# Side-chain substitutions in a minibinder against an ESX-1 secretion-associated protein

The starting design was a 91-residue helical minibinder with no confidently predicted position on its target, an ESX-1 secretion-associated protein from *Streptosporangium* (possibly a single domain of it). All structures and outcomes described here were computed, and binding was never measured.

Target sequence: MERVLGVDEGSYITAAKALKEAADSFGQHTDALLAAIAGGGRSPWGIGVIGLAMDEVNERLGQACHHVRHNLDTTCEALLTTADHHADTRLVITDAMRALGREPENG

Starting design: MSKKEKKLKKLKKKLKNIEKQQKDLDNMAGDLDKFFEINKGLGPPPNGEELYKDEKEYLEVMKEKLDLLKKELEEEIEEEEEEKKKKKKKK

Folding the sequences together gives this model.
């Protein structure tokens, strides 16, 4: 029978790894999307009104995708750094920060 | 190949490219859903729900714009095919 701990280290590492896999998959699909825009043809949309509208959509899509990708990567990096050193402590600190709604006093 | 047949072929290739982008965007939306579902399991609301809402909104706006451009392209293809039909009728 397993001990009553919040999350054991093995389960936490497995979840963090799955999180990184999802972030990496998002990034790979982002790369595929952007490659299709840039490399799927010289100007796959043409230069008319549709082409100009499509260029704007693709630029904004690239910005949104990179923004999301950055956020996912940053979240994953923070979780993995904490998991390396303080899996159980992280669980306690996360609960405390959530309960207080602010940073811990020791910074 | 006639000038109109070349134009129609190019339009249909553009449609396939847009459909490919739609599929990639759907896969990205699925990856985002998976990410925040796992993240929710690791911790409390600050880890996920408001960030997920903002990121999901970015993708939804882009999906909407892509759908609009797809519709415009489909209309242009329909117009070319209608013009082909009118030529057959006049013969």

Substitutions were made only in the binder, and each candidate was compared with its parent, the best design up to that point.

## The two binder helices

The first candidate changed leucine 32 to isoleucine and lysine 65 to glutamine, and predicted binding was weaker. Neither it nor its parent could be placed reliably, so no contacts explained the difference.

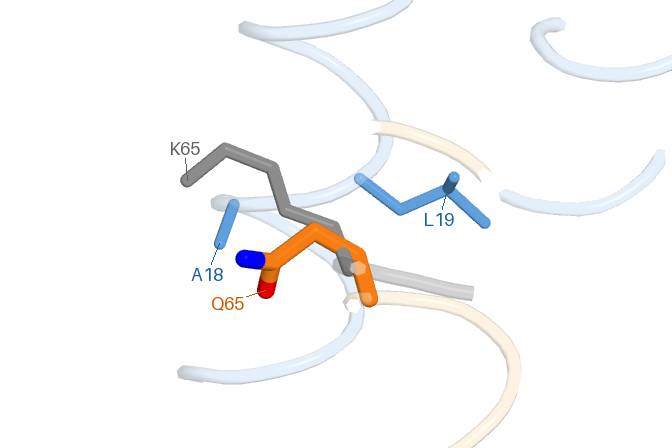
Lysine 65 to glutamine near target Ala18 and Leu19, with the old binder overlaid on the new pose, the old side chain gray, the new one orange and target residues blue. In every panel, a dashed line is a polar contact in that particular model; the text follows the consensus of the predictions, so the two can differ.

With phenylalanine 35 to isoleucine and leucine 69 to isoleucine, the modelled interface improved. A defined pose emerged, with Ile35 in the first helix against target Leu19, Ala22 and Leu72, and Ile69 in the second against target Ala53 and Met54. Compact branched side chains plausibly suited these nonpolar patches, although their contributions could not be separated. This candidate became the parent.

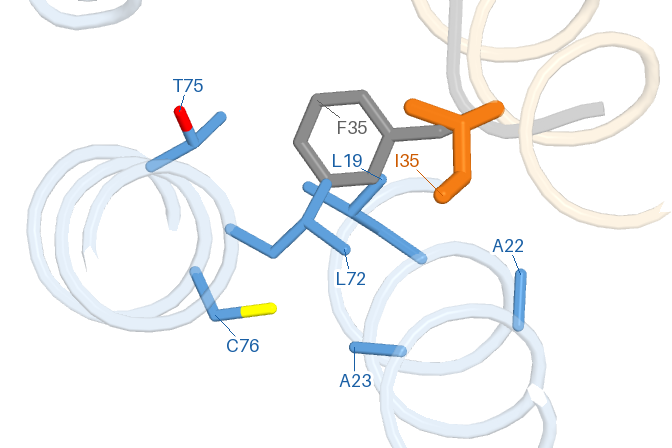
Phenylalanine 35 to isoleucine, with target Leu19, Ala22 and Leu72.

## Polar contacts and neighbouring packing

Changing glutamate 55 to valine and glutamate 72 to asparagine brought a predicted loss. The pose became uncertain. In the second helix, Glu55 had rested on target Val68 and hydrogen-bonded to target Asn71, a bond valine cannot make, whereas Glu72 had only grazed target Ile50.

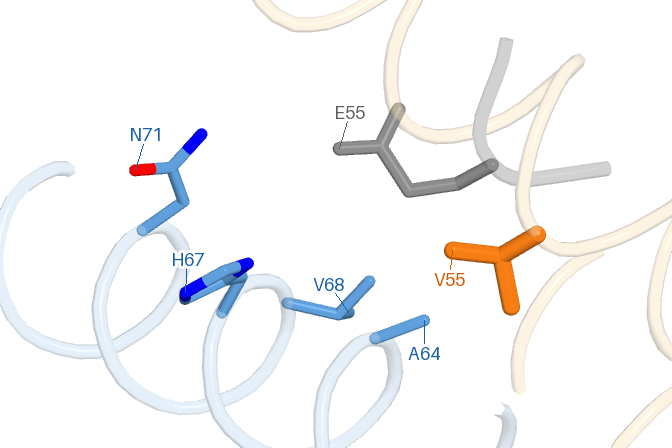
Glutamate 55 to valine, with target Val68 and Asn71.

Lysine 14 to leucine, paired with glutamate 55 to threonine, was predicted to diminish binding. No reliable placement remained. Lys14, in the first helix, had lain against target Trp45 and hydrogen-bonded to its backbone. Leucine lacks that donor, and threonine was perhaps too short to replace Glu55 at target Asn71.

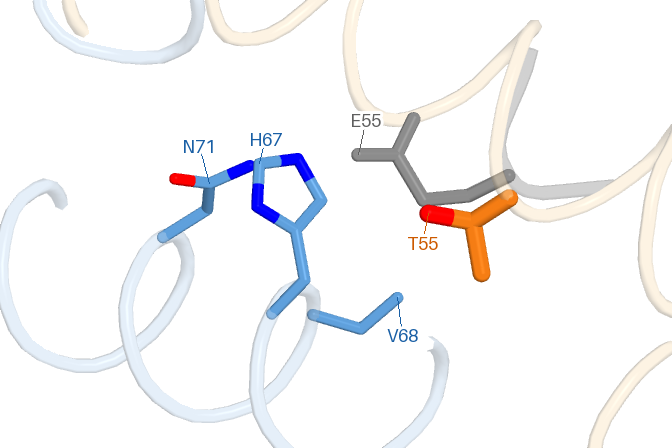
Glutamate 55 to threonine, overlaid on the parent's pose beside target Val68 and Asn71.

The next candidate combined asparagine 17 to serine, aspartate 31 to phenylalanine and tyrosine 52 to phenylalanine, and predicted binding was much weaker. The binder lost its defined position. Asn17 had touched target Trp45, and Tyr52 target Leu72. Asp31 had hydrogen-bonded to target Ser25, His29 and the Phe26 backbone, making its replacement by a nonpolar ring a likely, though unproven, cause.

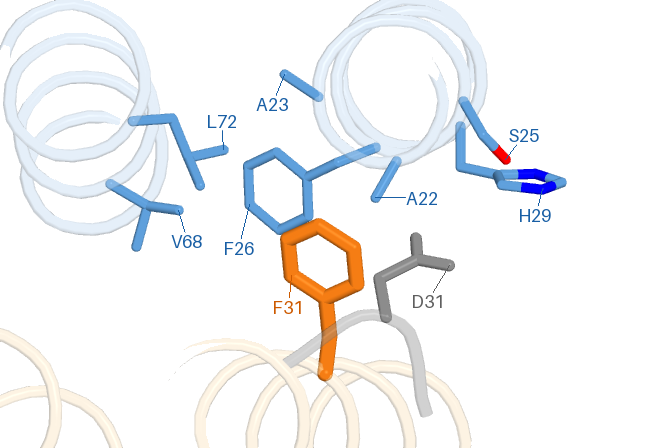
Aspartate 31 to phenylalanine, with target Ser25, Phe26 and His29.

After asparagine 27 to leucine, isoleucine 38 to leucine and isoleucine 69 to phenylalanine, the modelled interface deteriorated. The original residues had contacted, respectively, target His29, the Ala15–Ala18–Leu19 patch and the Ala53–Met54 patch. The new shapes may have fitted poorly, but without a dependable pose none could be singled out.

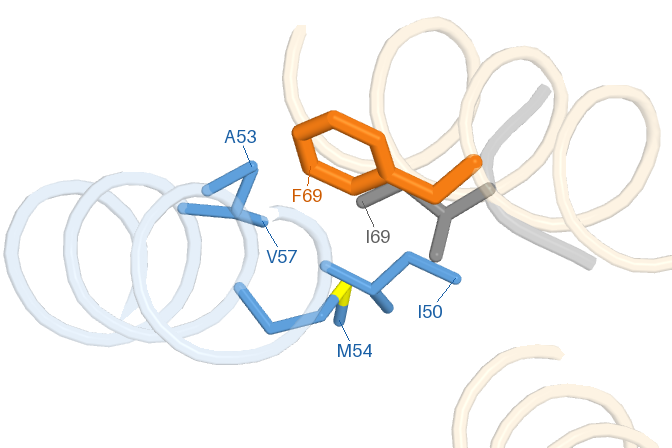
Isoleucine 69 to phenylalanine, with target Ala53 and Met54.

Leucine 25 to aspartate with glutamate 76 to alanine produced a large predicted loss, and left the placement unresolved. Glu76 had scarcely reached target Ile50, while Leu25 had packed against target Leu61. Putting a charge against that hydrocarbon surface was probably the costlier change.

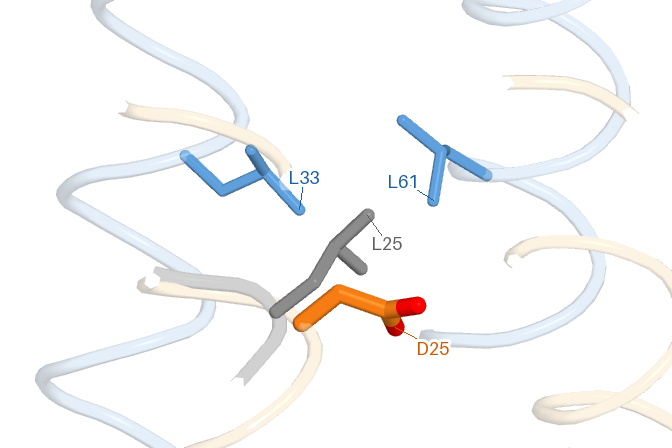
Leucine 25 to aspartate, with target Leu33 and Leu61.

## The connecting loop and second helix

Leucine 11 to methionine and tyrosine 52 to phenylalanine together made predicted binding much stronger. Position 11 had no persistent target contact before or after. In the binder's loop, Phe52 kept the contact with target Leu72 and added Thr75, suggesting that a ring without a hydroxyl settled better there. Elsewhere, binder Asn17 gained a hydrogen bond to the target's Ala36 backbone and binder Leu25 and Met28 gained packing, while contacts with target Leu79 and Arg60 were lost. Both substitutions were carried forward.

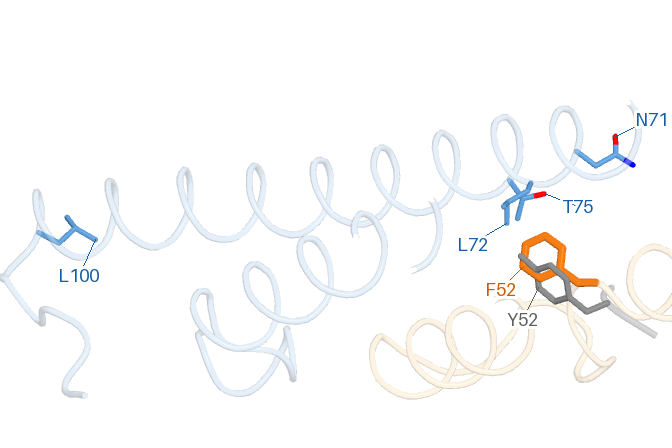
Tyrosine 52 to phenylalanine, with target Asn71, Leu72 and Thr75.

When asparagine 17 to glutamine was combined with glutamate 55 to isoleucine, the modelled interface deteriorated sharply. The pose was no longer trustworthy. Isoleucine could not hydrogen-bond to target Asn71, and the longer glutamine may have been misaligned with the target's Ala36 backbone.

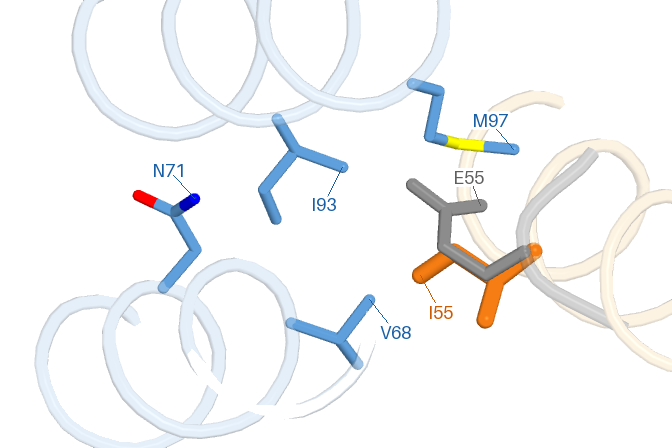
Glutamate 55 to isoleucine, with target Val68 and Asn71.

Methionine 62 to leucine and glutamate 72 to alanine gave a predicted gain. Leu62 retained target Leu61 and also met Arg60, while Ala72 packed against target Ile50, which glutamate had only brushed. A small uncharged residue may have allowed a closer approach to that nonpolar side chain. Binder Leu32 also gained target Val68, although binder Ile35 lost target Cys76. This became the new parent.

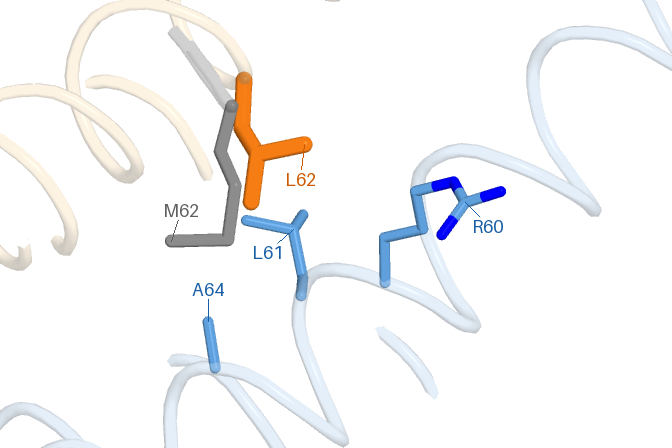
Methionine 62 to leucine, with target Arg60, Leu61 and Ala64.

## The first helix and the opposing target surface

Lysine 14 to phenylalanine, together with glutamate 55 to glycine, was predicted to diminish binding greatly. Phe14 exchanged a hydrogen bond to the target's Gly40 backbone for packing against target Trp45, Ile50 and Met54. Gly55 lost the bond to target Asn71 and most contact with Val68. Glycine also tends to destabilize helices, so it may have masked any benefit from the ring.

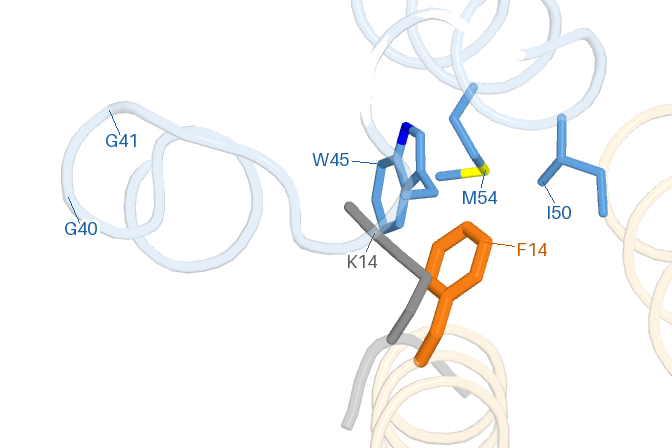
Lysine 14 to phenylalanine, with target Gly40, Trp45, Ile50 and Met54.

Predicted binding was weaker with lysine 14 to isoleucine and leucine 42 to glutamate. The binder adopted a different pose, with Ile14 against target Ala78 and Leu79, and Glu42 against target Ile50. Leu42 had covered target Tyr12 and Ala15, and introducing a charge there, along with losing the Lys14 hydrogen bond, may have disfavored the original arrangement.

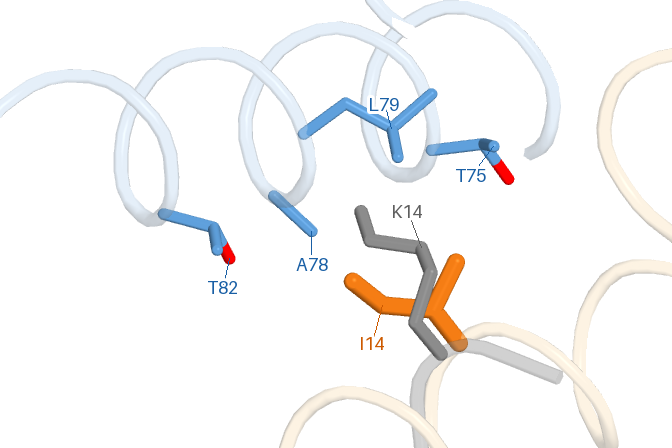
Lysine 14 to isoleucine near target Ala78 and Leu79, with the old binder overlaid on the new pose.

A large predicted loss followed glutamine 21 to tryptophan and tyrosine 58 to isoleucine. Gln21 had lain against target Leu33, and Tyr58 against target Ala64. Tryptophan may have crowded the first site, or isoleucine underfilled the second, but the candidate could not be positioned well enough to tell.

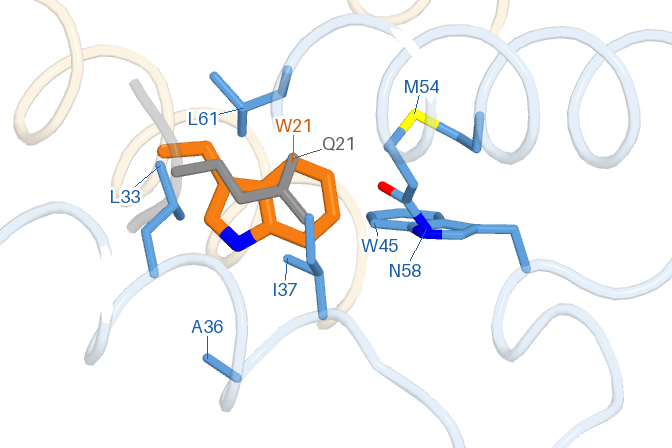
Glutamine 21 to tryptophan, with target Leu33, Ala36 and Ile37.

Lysine 14 to tyrosine, glutamine 21 to lysine and aspartate 24 to glutamate were jointly predicted to boost binding. Tyr14 gave up the bond to target Gly40 but covered the target's Ser43–Pro44–Trp45 loop and Met54. Lys21 extended from target Leu33 across Ala36 and Ile37 and hydrogen-bonded to target Asn58. Glu24 still packed against target Ala32 and Leu33, but its hydrogen bond moved from the Leu33 backbone to His29, which lost its bond to binder Asp31. Binder Met11 also reached target Pro44. Broader packing with polar ends still available for bonding plausibly explained the result, and all three substitutions were retained.

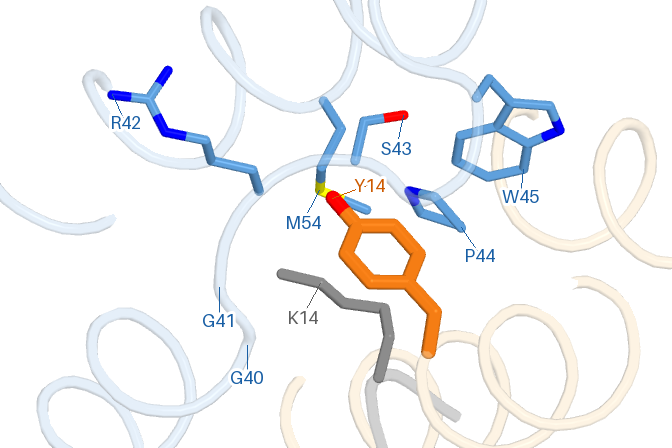
Lysine 14 to tyrosine, with target Ser43, Pro44, Trp45 and Met54.

With lysine 10 to aspartate and phenylalanine 52 to tyrosine, the modelled interface deteriorated. Lys10 had been only loosely in touch with target Arg42 and Pro44, and Asp10 made no lasting contact. Tyr52 lost the packing against target Leu72 and Thr75, and binder Glu76 lost its hydrogen bond to target Trp45. This supported a preference for phenylalanine at position 52, without isolating it.

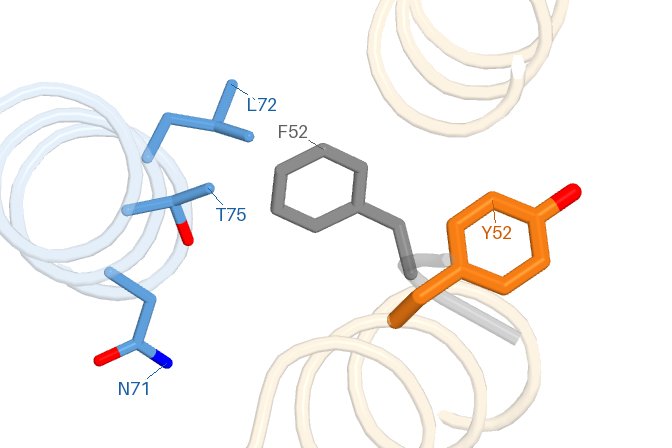
Phenylalanine 52 to tyrosine, with target Asn71, Leu72 and Thr75.

Lysine 20 to leucine with glutamate 24 to isoleucine left predicted binding essentially unchanged. Leu20 packed against target Ala36, which lysine had only skimmed. Ile24 touched target His29, Ala32 and Leu33 without a hydrogen bond, while binder Asp31 regained its bond to His29. Binder Leu25 and Met28 lost target Leu33, so gains and losses apparently balanced, and the parent was kept.

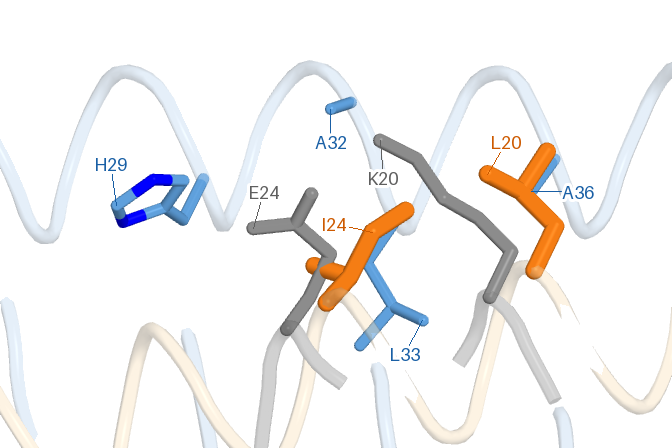
Glutamate 24 to isoleucine and lysine 20 to leucine, with target His29, Ala32, Leu33 and Ala36.

## The assembled interface

The best design overall was the candidate that introduced Tyr14, Lys21 and Glu24 and inherited Met11, Ile35, Phe52, Leu62, Ile69 and Ala72. Its pose was confidently modelled, and its predicted binding was much stronger than that of the starting design.

Final design: MSKKEKKLKKMKKYLKNIEKKQKELDNMAGDLDKIFEINKGLGPPPNGEELFKDEKEYLEVLKEKLDLIKKALEEEIEEEEEEKKKKKKKK

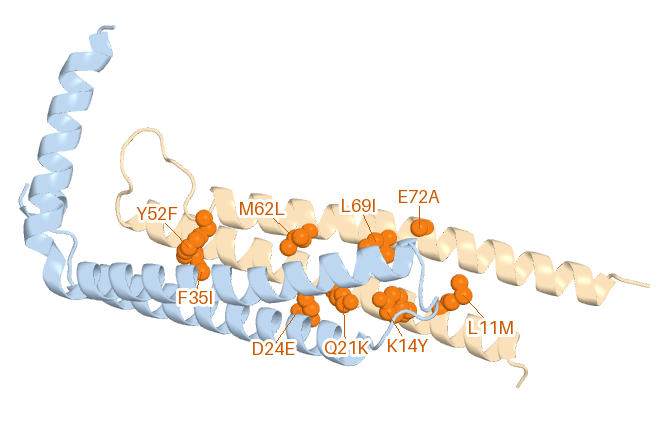
The final complex, with the target pale blue, the binder pale orange and side chains that differ from the start as orange spheres.

Because substitutions were always tested in groups, individual preferences remained inferences. The predictions favored a nonpolar face spanning both binder helices and their loop. Ile35, Ile38 and Leu42 covered the target surface around Ala15, Leu19 and Ala22, Phe52 met target Leu72 and Thr75, and Leu25 and Leu62 met target Leu61. Ile69 suited target Ala53 and Met54, with a small residue at binder position 72 facing target Ile50.

Around this face, the predictions favored tyrosine at binder position 14 against the target's Trp45 loop, and polar side chains of suitable reach: Asn17 for the target's Ala36 backbone, Lys21 for target Asn58, Asp31 for target Ser25 and Phe26, and Glu55 for target Asn71. Binder positions 20 and 24 tolerated aliphatic residues when changed together. The predictions argued against charges at binder positions 25 and 42, bulky rings at 21, 31 and 69, and replacing Glu55 with shorter side chains, since every candidate that did so weakened predicted binding.